Interviewer: The target is glycine cleavage system H protein from Ralstonia nicotianae.

Target sequence: MSNTPVELKYTESHEWVRTEADGTLTIGITDLAQEQLGDIVFLELPDTGRQVKQGEAIAVVESVKAASDIYAPVSGEVIASNADATESPESVNEDAYDAWLFKIKPANADDVNALLSADQYQAKAGA

Starting minibinder: SNLSPEERAEIARLEAQIGDVAAQMKAVQEKMKKASEEDKPGLKAELKALRGEFIRLKEELARVQ

Predicted structure:
Amino acid sequence: MSNTPVELKYTESHEWVRTEADGTLTIGITDLAQEQLGDIVFLELPDTGRQVKQGEAIAVVESVKAASDIYAPVSGEVIASNADATESPESVNEDAYDAWLFKIKPANADDVNALLSADQYQAKAGA
Amino acid sequence: SNLSPEERAEIARLEAQIGDVAAQMKAVQEKMKKASEEDKPGLKAELKALRGEFIRLKEELARVQ
Repeated sequence: MSNTPVELKYTESHEWVRTEADGTLTIGITDLAQEQLGDIVFLELPDTGRQVKQGEAIAVVESVKAASDIYAPVSGEVIASNADATESPESVNEDAYDAWLFKIKPANADDVNALLSADQYQAKAGA
Repeated sequence: SNLSPEERAEIARLEAQIGDVAAQMKAVQEKMKKASEEDKPGLKAELKALRGEFIRLKEELARVQ
């Protein structure tokens, strides 16, 4: 059964978003997404300093079964990518909400408010 | 879809090759967990080559269906 923490924001493309105390955003893929992918074997994460637009494909997750693009949930600057996740992609399968992938400093702090709540995401993803 | 015996055999070979490459990628990633910063660029290059082969095999499998 998929876990969908209520404190996070979500995208239709299966990214979760946590707003940190300093307003930066931490992003990963949902538990549902990792279940659908199966065993993850490779992550390609964006370079720090990259300017991205909402909906831009900025990372790749690959499993034995499939490959999927990971999209920027908001426009902004990539300020970190998780090297531990690239070295141990199976950590995403083990706990998708602990295995963050990249962080964005949003161009507009309010953009995260337009993202889906846990209930909205479950309704769209579960249907 | 109805697959010929030859098509079924080719699918099985490709699936085995995909599994082998995935295992090799995991092995390189295990080495990277223990690697010094000096050694990581070589391991990253090896992983990139394995990923290229992994993608090529998955594309080939998709063509056979």

Designer: All the structures and binding effects we discuss are computed predictions, not measurements.

Interviewer: Does Lys33Glu make this a better or a worse binder?

Designer: A worse one, by prediction, so the starting design stays. The change reverses a charge on the binder's first helix. Neither version has a reliable placement on the target, so no contact explains the result.

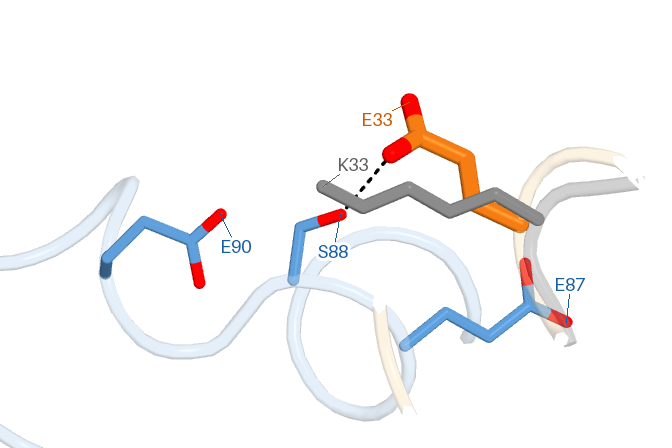
Lys33Glu, with the old side chain in gray, the new one in orange, and target residues Glu87, Ser88 and Glu90 in blue. Each close-up shows one of several predicted models, with close polar atoms joined by dashes; some don't hold up in repeat predictions, and the text doesn't count them.

Interviewer: Is the Glu30Asp + Arg51Trp variant worse at binding than the starting design?

Designer: Yes, it is predicted to be worse, and we leave it. It shortens an acid on the first helix and replaces a positive charge on the second with a bulky aromatic ring. The binding arrangement remains uncertain, and neither change can be blamed alone.

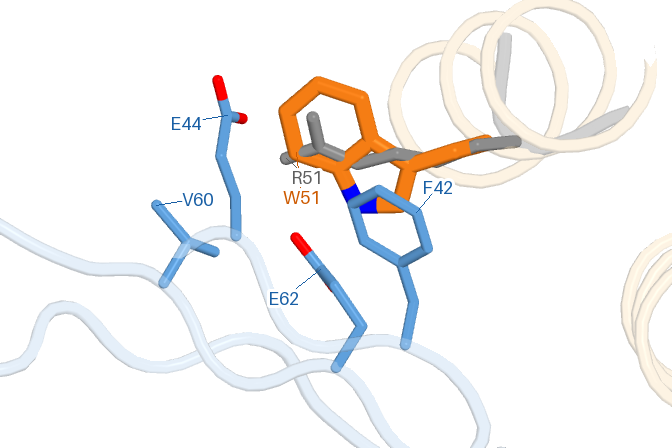
Arg51Trp with target residues Phe42, Glu44, Val60 and Glu62.

Interviewer: Does Met25Glu + Lys33Arg raise, lower or preserve binding?

Designer: It lowers predicted binding, so we keep the starting design. On the first helix, a hydrophobic side chain becomes acidic and one positive residue replaces another. Again, there are no dependable contacts to interpret.

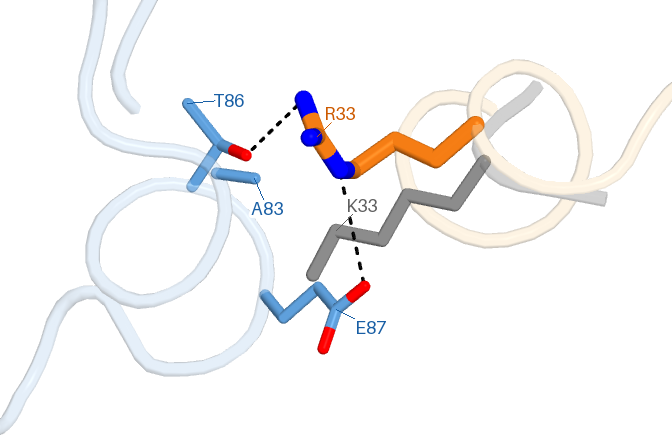
Lys33Arg near target residues Ala83, Thr86 and Glu87, with the old binder laid onto the new pose.

Interviewer: Before I order Lys58Leu, does it hurt binding?

Designer: No, it is predicted to help greatly, and this becomes the best design so far. Where the lysine version has no clear placement, this one settles onto the target, with Leu58 on the second helix resting against the target's Lys65 and Ala66. Leucine plausibly suits the alanine and the hydrocarbon stem of that lysine without bringing another positive charge to the spot.

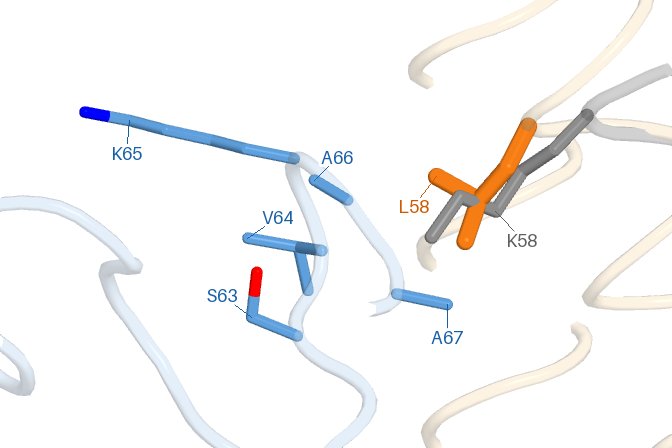
Lys58Leu with target residues Ser63 through Ala67.

Interviewer: Would the binder bind better or worse after adding Ile55Leu?

Designer: Far better in the model, so both leucines carry forward. At this second-helix position, isoleucine and leucine each lie against the target's Glu62, so the contacts don't explain the gain. Leucine branches farther from the backbone and generally favors helices more, which may contribute.

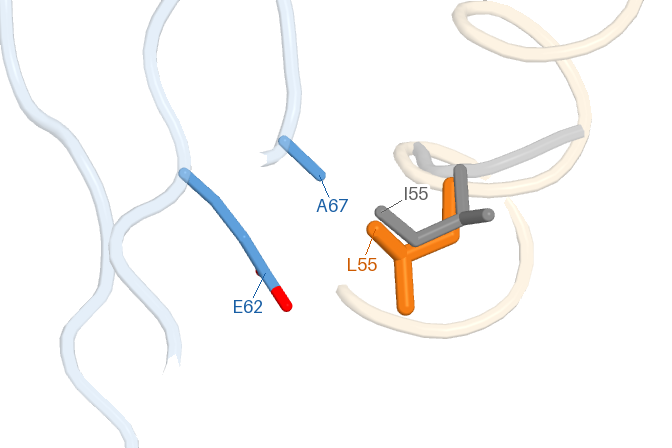
Ile55Leu with target residues Glu62 and Ala67.

Interviewer: Can you assess whether Arg51Lys makes a better or a worse binder?

Designer: A far worse one, as computed, so arginine stays. From the second helix, Arg51 lies against the target's Phe42, Glu44 and Glu62 and forms salt bridges with both glutamates. With lysine, the model no longer places the binder reliably. Charge alone seems insufficient: arginine's broad, flat tip can probably span the acids while covering the ring.

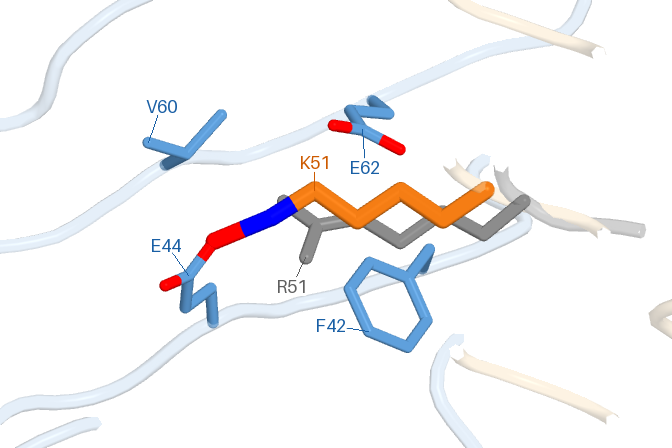
Arg51Lys with target residues Phe42, Glu44, Val60 and Glu62.

Interviewer: Is the Leu58Lys variant worse at binding than the best design so far?

Designer: Yes, far worse by prediction. The restored lysine makes a salt bridge with the target's Glu62 and hydrogen bonds to its backbone at Ser63 and Ala66, but leucine's packing disappears. Elsewhere, binder Ile18 and Leu47 lose target Val64 and Phe42, respectively, although binder Phe54 picks up Val64. The new polar bonds apparently don't repay the lost hydrophobic fit, so we keep leucine.

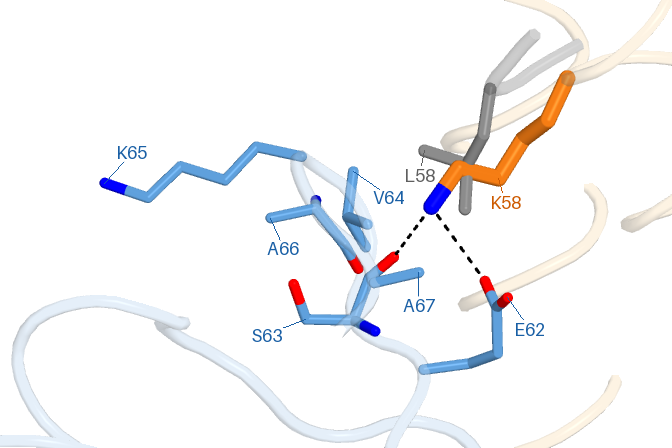
Leu58Lys with target residues Glu62 through Ala67.

Interviewer: Tell me whether Leu58Met raises, lowers or preserves binding.

Designer: It lowers modelled binding sharply. Methionine still meets the target's Lys65 but loses Ala66, and binder Ile18 comes away from target Val64. This suggests that leucine, which stays, contributes its branched shape as well as its hydrophobicity.

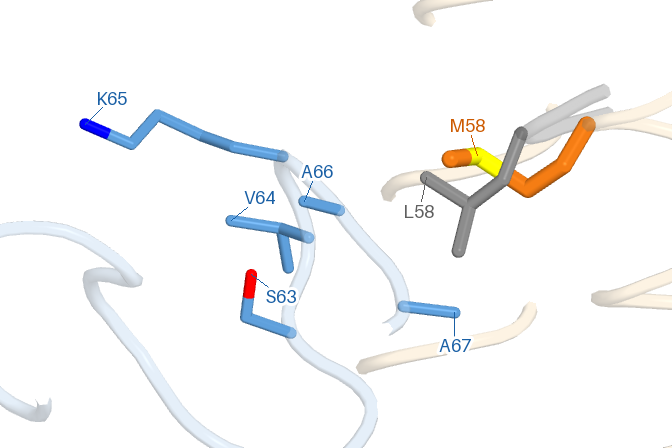
Leu58Met with target residues Ser63 through Ala67.

Interviewer: Before Lys33Glu + Leu47Phe goes on the order sheet, does it hurt binding?

Designer: Yes, predicted binding suffers badly, and neither is kept. Binder Lys33 rests on the target's Glu87 and hydrogen bonds to Ser88, while Leu47, on the second helix, meets target Phe42. The variant has no dependable bound arrangement. An acid beside Glu87 could be repelled, and a larger ring could crowd Phe42, but their effects can't be separated here.

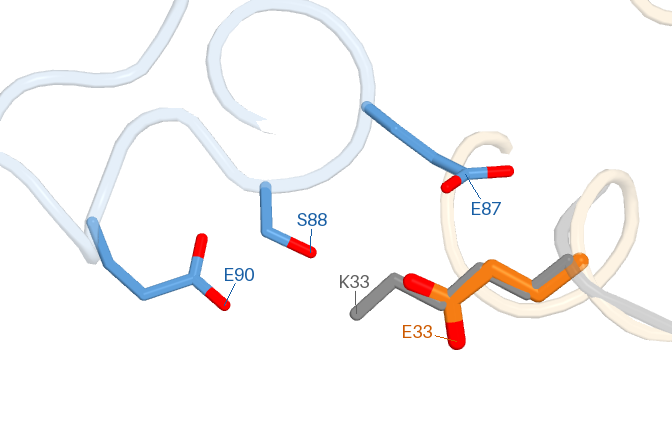
Lys33Glu near target residues Glu87, Ser88 and Glu90, with the variant laid onto the earlier design's pose.

Interviewer: Would binding be better or worse after Leu58Trp?

Designer: Far worse, the prediction says, so leucine remains. Its fit against the target's Lys65 and Ala66 gives way to an uncertain placement of the whole binder. Tryptophan is probably too bulky for that spot.

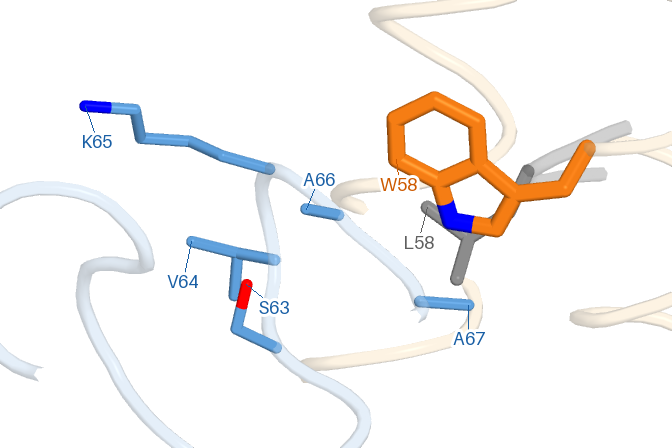
Leu58Trp with target residues Ser63 through Ala67.

Interviewer: Does Gln29Asn + Leu55Tyr give a better or a worse binder?

Designer: A much worse one in the model, so we drop both. Gln29, on the first helix, hydrogen bonds to the backbone of target Val41 and lies against Pro89, while binder Leu55 meets target Glu62. Afterward, no clear pose emerges. Asparagine may fall short of that backbone, tyrosine may be too large, or both.

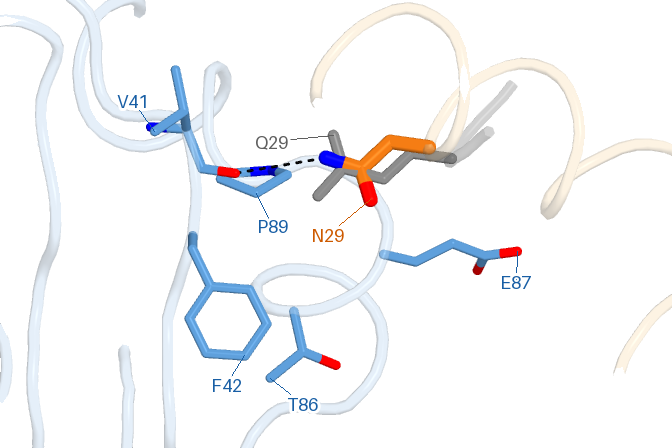
Gln29Asn with target residues Val41, Phe42 and Pro89.

Interviewer: Is the Gln29Met variant worse than the best design so far?

Designer: Yes, its computed binding is far worse, and glutamine stays. Methionine has similar reach but lacks the amide that bonds to the target's Val41 backbone, and the binder's position becomes uncertain. I infer that this hydrogen bond matters.

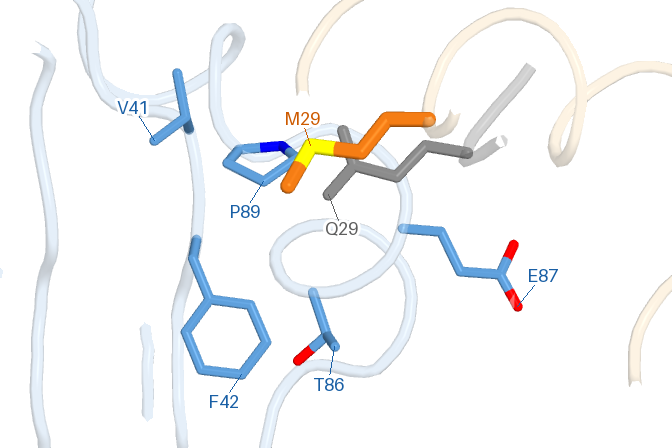
Gln29Met with target residues Val41, Phe42 and Pro89.

Interviewer: Does Ile18Leu + Ala22Gly raise, lower or preserve binding?

Designer: It greatly lowers expected binding, so neither carries forward. On the first helix, Ile18 sits against the target's Val64, and Ala22 just grazes its Val41 and Val64. The variant can't be placed with confidence. Altered branching may spoil the fit, or glycine may loosen the helix.

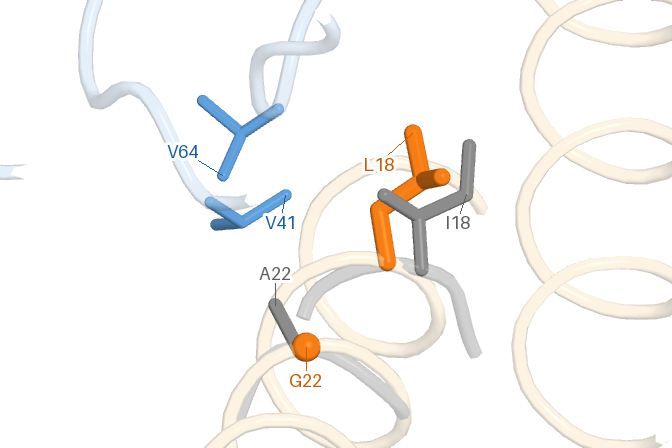
Ile18Leu + Ala22Gly with target residues Val41 and Val64.

Interviewer: If I order Lys33Gln, will binding suffer?

Designer: Yes, heavily by prediction, so lysine stays. The contacts don't explain it: glutamine keeps the packing on target Glu87 and the hydrogen bond to Ser88, and adds a bond to Glu87's backbone. Binder Glu30 even ceases to sit near the like-charged target Glu90. Lysine's positive charge may be valuable beside this acidic patch.

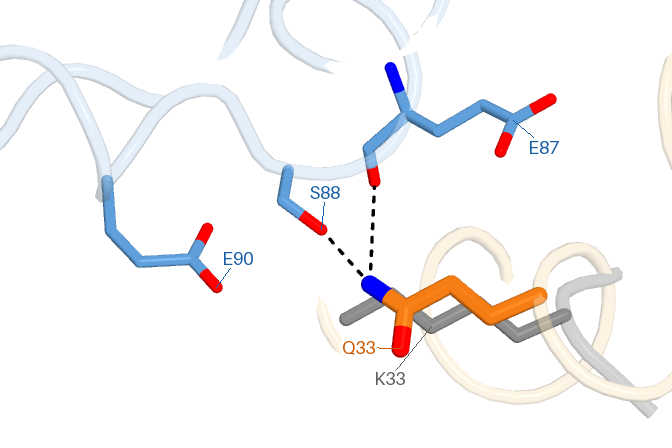
Lys33Gln with target residues Glu87, Ser88 and Glu90.

Interviewer: Would it bind better or worse after Ile18Leu + Leu61Gln?

Designer: Far worse, as modelled, and both are set aside. Beforehand, binder Ile18 meets target Val64, and Leu61 on the second helix only brushes target Lys65. Afterward, there is no trustworthy pose. Both variants containing Ile18Leu fare badly, which casts suspicion on it, but neither isolates it.

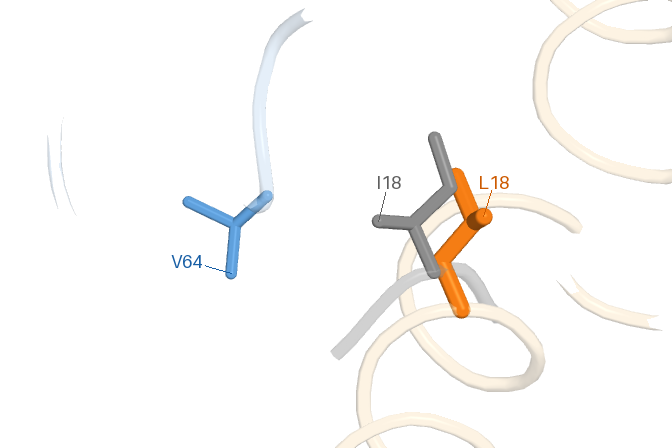
Ile18Leu with target residue Val64.

Interviewer: How do you assess Arg51Asn + Phe54Tyr, as a better or a worse binder?

Designer: A far worse one by prediction, so we keep neither. Asparagine lacks the length and charge behind Arg51's salt bridges to target Glu44 and Glu62. Tyrosine adds a hydroxyl to a second-helix ring that rests on target Val41 and Ser63. The variant has no settled placement. Losing arginine is a plausible cause, given Arg51Lys, though tyrosine may contribute.

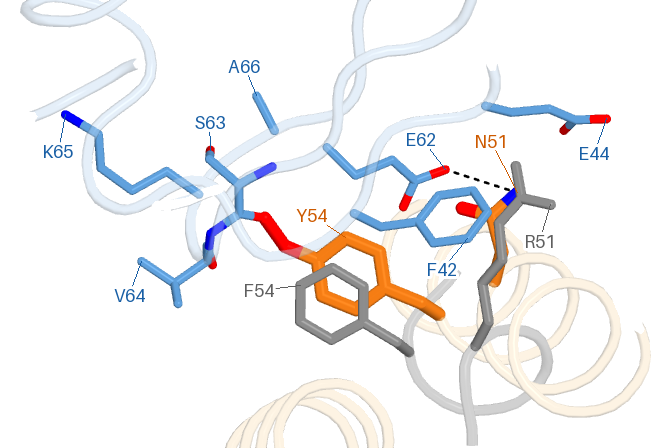
Arg51Asn + Phe54Tyr with target residues Phe42, Glu44 and Glu62 through Ala66.

Interviewer: Is the Gly52Asp + Phe54Leu variant worse at binding than the best design so far?

Designer: No, it is predicted to be better, and both changes are kept. Neither glycine nor aspartate at binder position 52 steadily contacts the target. Phe54 lies against target Val41 and Ser63, whereas Leu54 only skims those and Glu62, so the contacts don't account for the gain. Replacing glycine might steady the second helix, or the smaller leucine might let its neighbors settle, but neither change earns the credit alone.

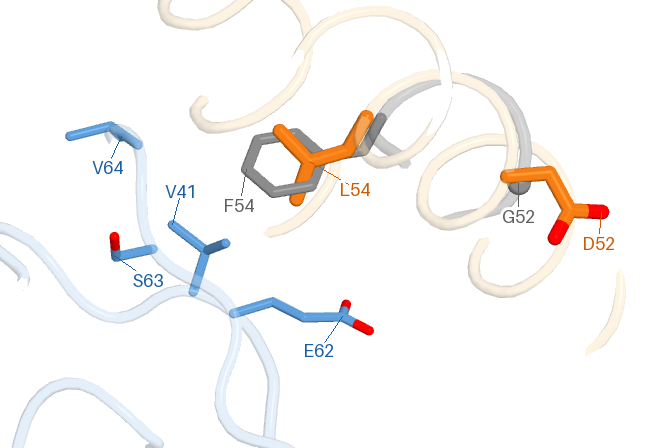
Gly52Asp + Phe54Leu with target residues Val41, Glu62, Ser63 and Val64.

Interviewer: Which design is best overall?

Designer: The one carrying Gly52Asp + Phe54Leu + Ile55Leu + Lys58Leu. It has a confidently modelled interface and is predicted to bind far better than the start.

Its sequence: SNLSPEERAEIARLEAQIGDVAAQMKAVQEKMKKASEEDKPGLKAELKALRDELLRLLEELARVQ

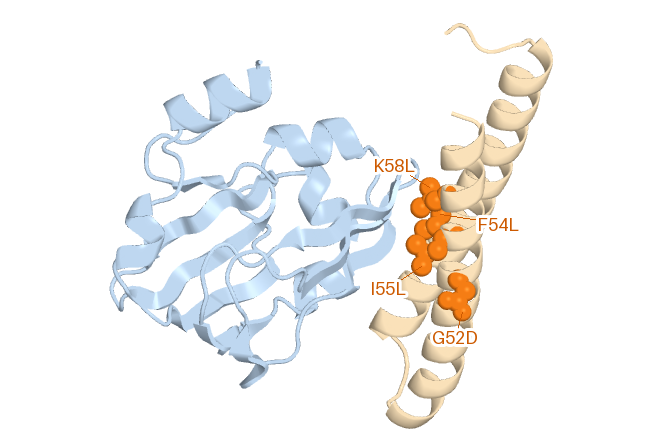
The whole final complex, with the target in pale blue, the binder in pale orange, and side chains that differ from the start as orange spheres.

Interviewer: What does this target want from a binder?

Designer: On the binder's second helix, the predictions favor arginine at 51, bridging the target's Glu44 and Glu62 beside Phe42. They also favor leucines: at 58 against target Lys65 and Ala66, at 55 against Glu62 and, less certainly, at 47 against Phe42. Aspartate at 52 and leucine at 54 are favored as a pair.

On the first helix, they favor glutamine at 29 to reach the target's Val41 backbone, and lysine at 33 beside its Glu87 and Ser88. Binder Ile18 covers target Val64, binder Met25 covers Val41 and Phe42, and binder Lys26 forms a salt bridge with Glu90, though no variant isolates their contributions.

The predictions argue against lysine, methionine or tryptophan at binder position 58, losing the amide at 29 or the positive charge at 33, and assuming that similar side chains are interchangeable. Lysine in place of arginine at 51, or isoleucine in place of leucine at 55, carries a large predicted cost.